The starting design was a 119-residue nanobody set against a C-type lysozyme inhibitor domain-containing protein from Methylobacterium. Every structure and binding outcome described here came from computational prediction, not measurement.

Target: MVTRLRIVVLAAGLIPATALAQPQRNTVVFACPGGARLSVEFAVGDFTQPAVVHPPSGPAVSLKPQPAADGFRYGDGTRELRGRGNDVTWSDGAAPPLACTSGRR

Starting nanobody: QVQLVESGGGLVQAGGSLRLSCTASGRTFSISAMAWFRQAPGKEREFLATVSWSSGSSYYMDSVKGRFTISRDKGKNTVYLQMDSLKPEDTAVYYCTAKTNFFESYDYWGQGTQVTVSS

Modelled complex:
Amino acid sequence: MVTRLRIVVLAAGLIPATALAQPQRNTVVFACPGGARLSVEFAVGDFTQPAVVHPPSGPAVSLKPQPAADGFRYGDGTRELRGRGNDVTWSDGAAPPLACTSGRR
Amino acid sequence: QVQLVESGGGLVQAGGSLRLSCTASGRTFSISAMAWFRQAPGKEREFLATVSWSSGSSYYMDSVKGRFTISRDKGKNTVYLQMDSLKPEDTAVYYCTAKTNFFESYDYWGQGTQVTVSS
């Protein structure tokens, strides 16, 4: 009886694809006015993927990349994360924009 | 260190097409994005389009969307700008650019290639 032995191997062929497809994501925390914090998850290996913004208040939001002559910009028409180097500006469409900075990068 | 050399500029009649090429050499493995800018006489440099080096996805400014197409060939370390429906207002020196850090500016620039669109 050896029928059970052959089934085990078929699923193993999918593991390599998972290891190759994993995008690298970095989280950067920015210090904002009033002690507030903004954190952003960037897809470092492919900047054309969305960024996930965790604003100082409210839910996290996924924003698509937008054209920028300098640095980077992500937005959905209402909200915008724009930045260069260690500095970003966060706009949620309702409140005045926040100017935030990171010591990383 | 990345070096960029443009080619394909020239004189073309309004309504015509032209394809620019830009070949990168040196530390090309570090390129994050490539882009095209242009500068007409007496005007500031204008960003036109960018392409992600890894994914090939592209983004365009409204002034050229629908008329220009940026693309890249990683195997040849080359970026292209296909320019269709050209207008006299497109007359400029066109610059190929690259950046190696997504968060920063386009720091590598070619010498520029002249495009002249006659009416």
């Amino acid at each position: 009886m050896v029928t059970r032995l052959r089934i085990v191997v078929l699923a193993a062929g999918l593991i390599p694809a998972t290891a190759l497809a994993q995008p690298q994501r970095n989280t950067v925390v920015f210090a904002c006015p009033g002690g507030a914090r903004l954190s952003v998850e960037f897809a470092v290996g492919d900047f054309t993927q969305p960024a996930v913004v965790h604003p100082p208040s409210g839910p996290a939001v996924s924003l698509k990349p937008q054209p920028a002559a300098d640095g980077f910009r992500y937005g959905d028409g209402t909200r915008e994360l724009r930045g260069r180097g260690n500095d970003v500006t966060w706009s949620d469409g309702a409140a005045p924009p926040l100017a935030c900075t990171s010591g990383r990068r | 260190q990345v070096q960029l050399v443009e080619s394909g500029g020239g004189l073309v009649q309004a309504g015509g097409s032209l394809r620019l090429s830009c070949t990168a050499s040196g530390r090309t493995f570090s390129i994050s994005a490539m882009a095209w800018f242009r500068q007409a006489p007496g005007k500031e440099r204008e960003f036109l389009a960018t392409v992600s080096w890894s994914s090939g996805s592209s983004y365009y400014m409204d002034s050229v969307k629908g008329r220009f197409t940026i693309s890249r060939d990683k195997g040849k370390n080359t970026v292209y700008l296909q320019m269709d429906s050209l207008k006299p207002e497109d007359t400029a020196v066109y610059y190929c650019t690259a950046k190696t850090n997504f968060f920063e500016s386009y720091d590598y620039w070619g010498q520029g290639t002249q495009v002249t669109v006659s009416s």

Residues are numbered sequentially along each chain, not by an antibody scheme, and mutations always refer to the binder.

The binder's CDR3 set F102 and F103 against an aromatic patch around target F42 and F72, while K99, E104 and S105 made hydrogen bonds nearby. CDR2 lay along the target loop from G45 to T48, whose F47 rested against binder A33, S52 and F102. The binder's own F47, in the framework, met target A68 and A69.

## Candidate 1: F102Y

With F102Y, the binder was predicted to hold the target about as firmly as before. In CDR3, F102 had touched target F42, F47, F72 and Y74, whereas tyrosine kept only F47. Binder F103 also reached that ring, perhaps compensating. The starting design stayed in place.

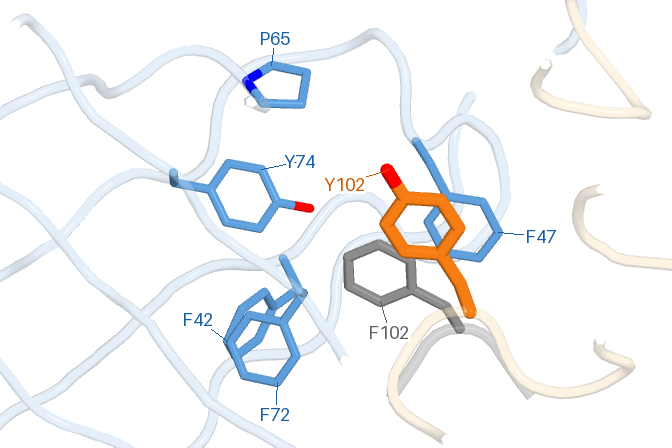
F102Y near target F42, F47, F72 and Y74, with the old side chain gray, the new one orange and target residues blue. In every panel, a dashed line is a polar contact in that particular model; a bond that most other predictions lack is treated as absent in the text.

## Candidate 2: K99N

K99N greatly weakened predicted binding and was dropped. The CDR3 lysine had donated a hydrogen bond to the backbone of target G71. Asparagine is shorter and uncharged, so reach or charge may have mattered, but the variant could not be placed reliably enough to tell.

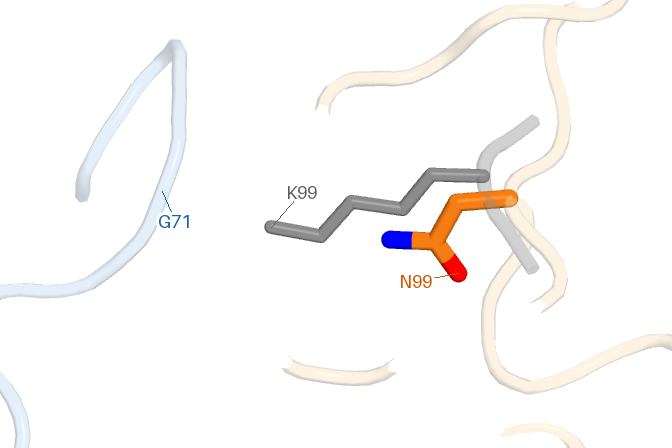
K99N beside target G71.

## Candidate 3: S52K

The S52K variant's predicted affinity sank far below that of the starting design, which was kept. In CDR2, S52 had nestled against target F47, and the lysine variant had no dependable pose. A charge may be costly so close to that hydrophobic ring.

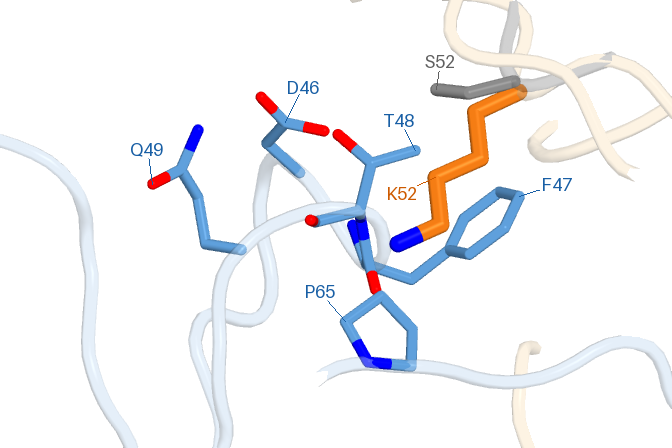
S52K laid onto the earlier design's pose, near target D46, F47 and T48.

## Candidate 4: F103I and E104D

The thing to know about F103I with E104D is that the pair sharply weakened the modelled interaction. F103 had lain against target F42 and F72, and the backbones of F103 and E104 had bonded to target G85 and G71, respectively. Losing the ring or shortening the acid could have unsettled CDR3, but no trustworthy pose emerged. Neither mutation was kept.

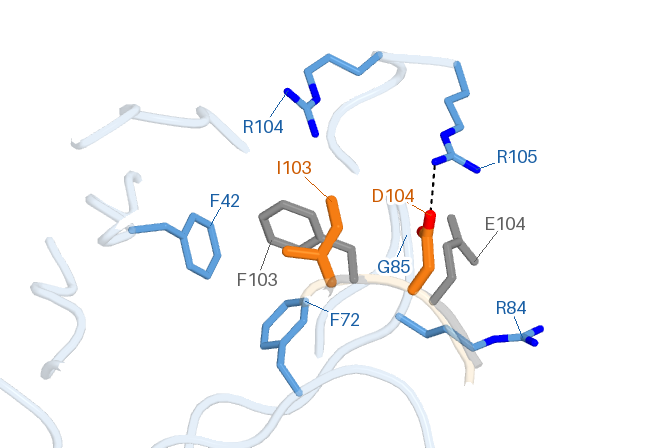
F103I and E104D near target F42, F72, R84 and G85.

## Candidate 5: S55Y and F102L

With S55Y and F102L, the binder held the target less firmly in the prediction, and both were discarded. Tyrosine exchanged the CDR2 serine's hydrogen bonds to target D46 and T48 for simple contact with G45 and D46. Leucine touched target G45 and F47 but no longer reached F42, F72 or Y74. Either loss could have contributed.

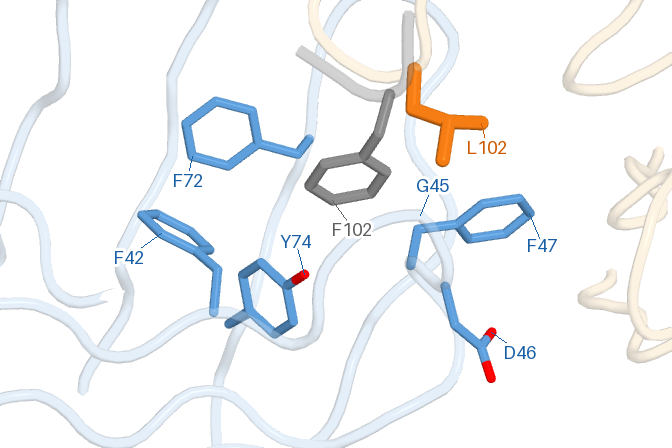
F102L among target F42, G45, F47, F72 and Y74.

## Candidate 6: S105Y

S105Y severely weakened computed binding and was set aside. The CDR3 serine had hydrogen-bonded to target D70 and R84. Tyrosine carries its hydroxyl much farther out and probably fitted this polar spot poorly, though its placement was too uncertain to confirm that.

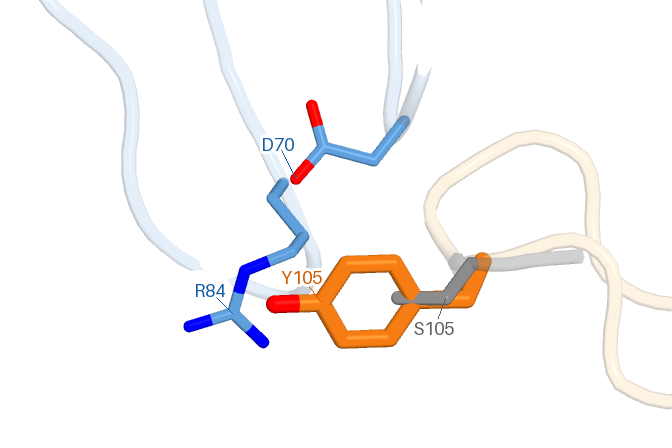
S105Y beside target D70 and R84.

## Candidate 7: Y59W

The Y59W variant's predicted affinity stayed roughly level with the starting design's, so it was not adopted. The CDR2 tyrosine had rested on target T48, P65 and P67, and tryptophan retained T48 and P67. Aromatic rings sit well against proline, and either ring apparently served.

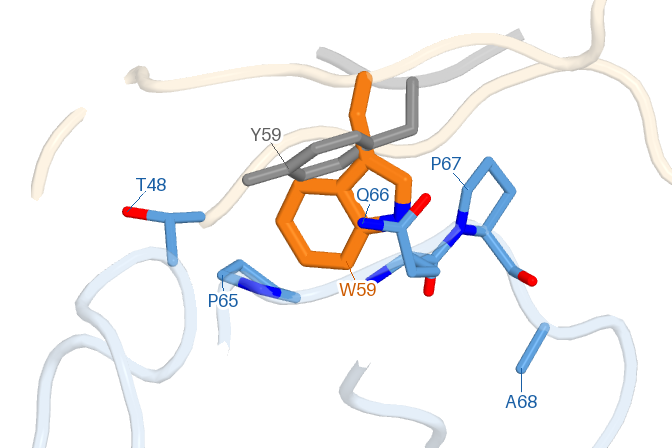
Y59W near target T48, P65 and P67.

## Candidate 8: S52W, S55N and S57N

Together, S52W, S55N and S57N strengthened the modelled interaction, and this became the best design so far. Position 52 left target F47, with tryptophan lying against T48 and P65 instead. N55 kept a hydrogen bond to target T48 but not D46, and N57 gave up the serine's contact with T48. The new tryptophan surface may have helped, but no single CDR2 mutation could be credited.

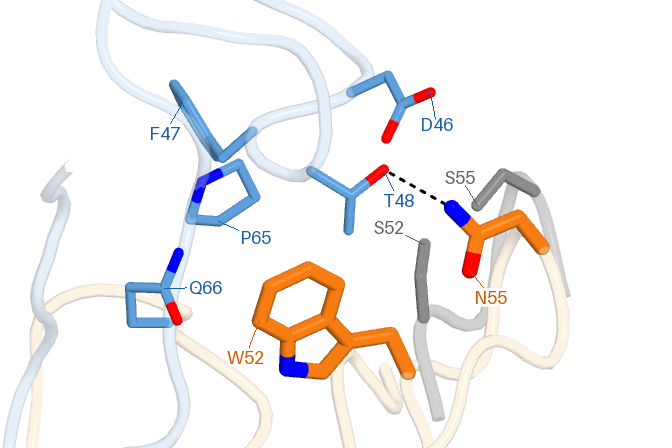
S52W and S55N near target D46, F47, T48 and P65.

## Candidate 9: S32N and W52S

With S32N and W52S, the binder was predicted to grip more firmly, and both were carried forward. In CDR1, S32 had made no lasting contact, whereas asparagine hydrogen-bonded to the backbone of target V44. The restored S52 traded target T48 and P65 for F47 and a bond to the G45 backbone. Binder A33 and T50 also closed on target F47.

A snugger fit around this target loop plausibly outweighed the loss of binder K99's bond to target G71, though the two mutations' shares were not separated.

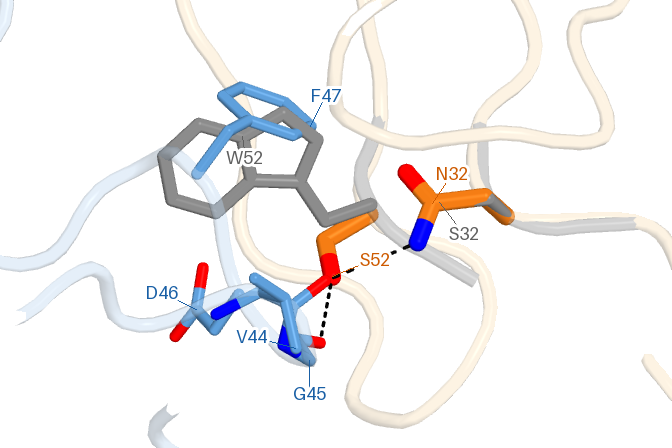
W52S and S32N near target V44, G45 and F47, with the old binder laid onto the new pose.

## Candidate 10: T50F and S105N

T50F with S105N weakened predicted binding, and neither was retained. In CDR2, T50 had touched target F47, but phenylalanine met P67 instead. N105 replaced the serine's hydrogen bond to target D70 with one to the G71 backbone. The pose shifted and binder N32 and S52 lost their bonds to the target backbone, suggesting that added bulk had displaced the binder.

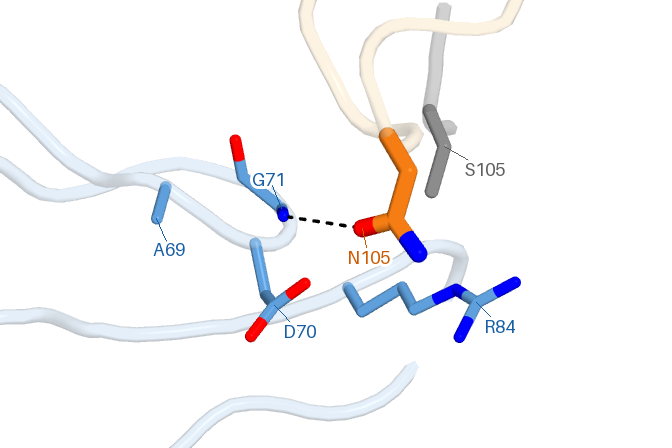
S105N near target D70, G71 and R84.

## Candidate 11: N32A, F102Y and E104I

With N32A, F102Y and E104I, predicted affinity fell far below the best design so far, which remained candidate 9. Alanine could not make N32's side-chain bond to target V44, nor isoleucine E104's salt bridge with target R84. Since F102Y alone had been tolerated earlier, those polar losses were the likelier causes, but there was no reliable pose to check.

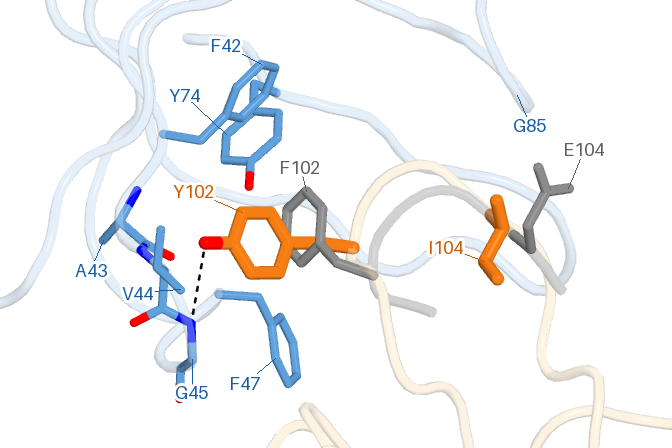
F102Y and E104I near target F42, V44, F47 and Y74.

## Candidate 12: F103V

The thing to know about F103V is that it drastically weakened the computed interaction, leaving no credible pose, and was rejected. F103 had covered target F42, V44, F72 and G85. Valine is hydrophobic too, but short and branched. Together with the earlier isoleucine variant, this suggested that the patch needed a broad, flat side chain.

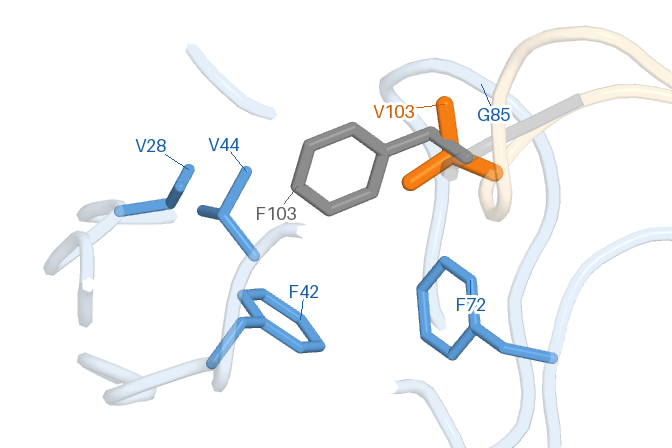
F103V among target F42, V44, F72 and G85.

## Candidate 13: N55T and N57S

With N55T and N57S, the binder was expected to hold the target just about as firmly, so candidate 9 stood. Both asparagines had hydrogen-bonded to target D46, and both replacements did too. Amides and hydroxyls can each donate to a carboxylate, which probably made the exchange easy.

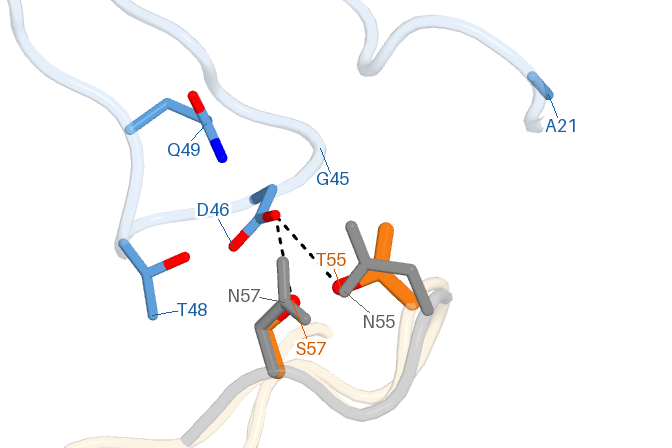
N57S and N55T near target D46 and T48.

## Candidate 14: S52G, S54G and N55M

S52G, S54G and N55M together greatly weakened predicted binding and were discarded. Both serines had bonded to the backbone of target G45, but the glycines made no stable contact. Methionine lost the asparagine's bond to target D46 and only grazed A21, P23 and G45. Removing these donors, and perhaps loosening CDR2 with glycine, probably cost the loop its hold.

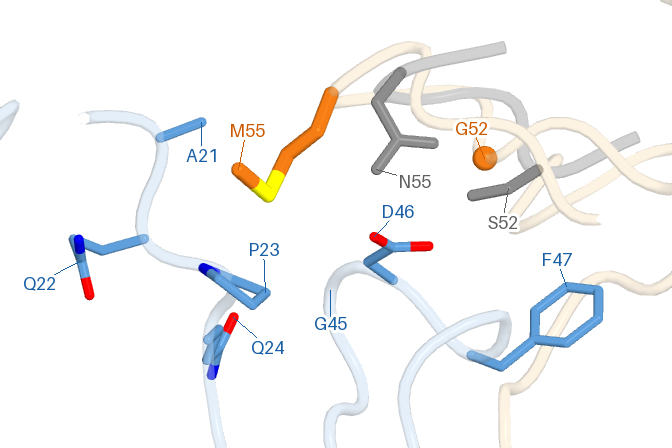
N55M and S52G near target A21, P23, G45 and D46.

## Candidate 15: N55S

The N55S variant's affinity probably rose above the best design so far, according to the prediction, and it took that place. Serine kept the hydrogen bond to target D46 with less bulk. Binder S52 switched its bond from target G45 to D46, while N57 let go of D46. In CDR3, K99 regained target G71 and F102 regained Y74, so the smaller residue may have let the whole interface settle.

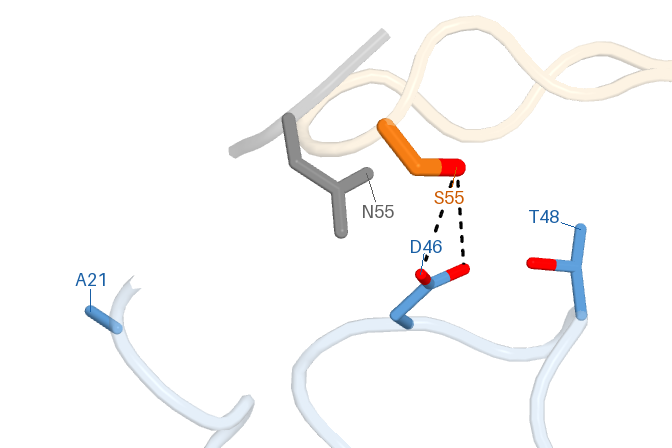
N55S near target D46 and T48.

## Candidate 16: V51W, F103Y and E104Y

Combining V51W, F103Y and E104Y sharply weakened the modelled interaction, and none was kept. In CDR2, V51 had brushed target F47, while tryptophan found no steady partner. Y103 stayed among the target's aromatics and hydrogen-bonded to A43 and Y74, but lost the backbone bond to G85. Y104 gave up the bond to target G71 and the salt bridge with R84. The pose shifted, and the new bonds apparently could not offset the losses.

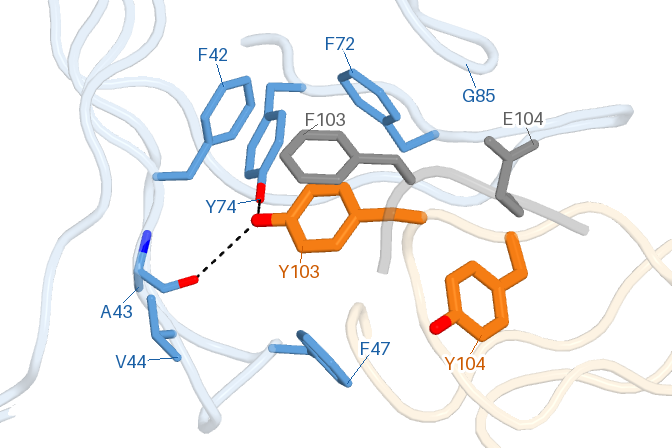
F103Y and E104Y near target F42, A43, F72, Y74 and G85.

## Candidate 17: S55K

With S55K, the binder held the target less firmly in the model, so serine stayed. Lysine might seem a natural partner for target D46, but it merely lay against P23 and D46, with no salt bridge to replace the serine's hydrogen bond. It was probably too long for the spot.

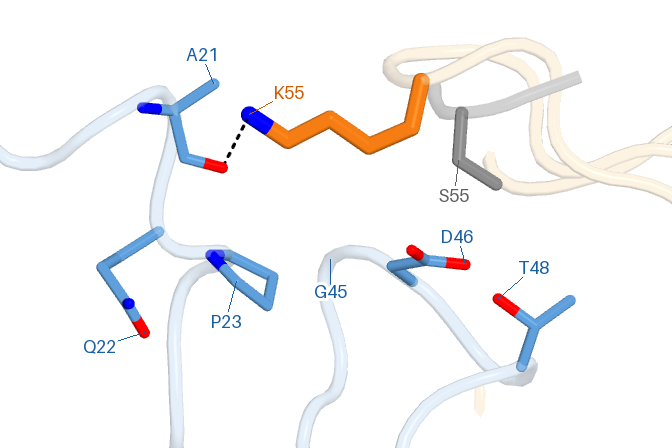
S55K near target P23 and D46.

## The final design

The best design overall was candidate 15: QVQLVESGGGLVQAGGSLRLSCTASGRTFSINAMAWFRQAPGKEREFLATVSWSSGNSYYMDSVKGRFTISRDKGKNTVYLQMDSLKPEDTAVYYCTAKTNFFESYDYWGQGTQVTVSS

It was predicted to bind far better than the start, with a confidently modelled interface. Positions 52 and 55 had returned to serine, leaving only S32N and S57N. N32 bonded to the backbone of target V44 and N57 rested against T48, though neither mutation was tested alone.

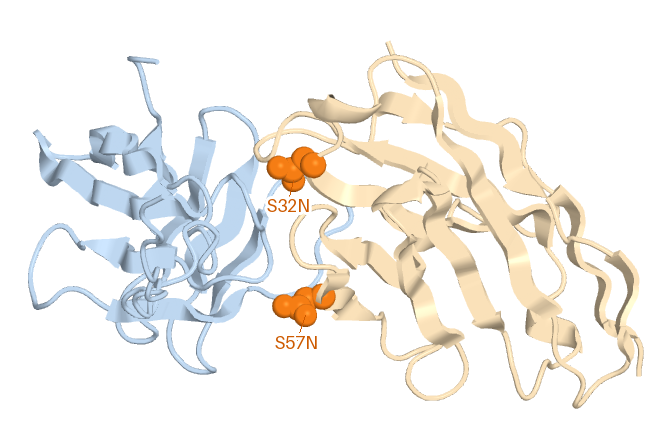
The final complex, with the target pale blue, the binder pale orange and side chains that differ from the start as orange spheres.

## What this target wants from a binder

The predictions favored aromatic CDR3 residues against the target's F42, V44, F47, F72 and Y74. Binder position 103 did best as phenylalanine, while 102 also tolerated tyrosine in the starting design. Beside them, the favored residues were K99 for target G71, E104 for a salt bridge with R84, and a small S105 for D70.

Along the target loop from V44 to T48, the predictions favored compact hydrogen-bond donors: asparagine at binder position 32 and serines at 52, 54 and 55, with A33 and T50 lining target F47. An aromatic residue at binder position 59 suited target P67, and framework F37, F47 and M61 covered the target's P67 to A69 stretch.

The clearest things to avoid, by prediction, were valine at 103, asparagine at 99, tyrosine at 105 and lysine at 52 or 55. Combinations that stripped CDR2 of its donors or replaced E104 also fared poorly.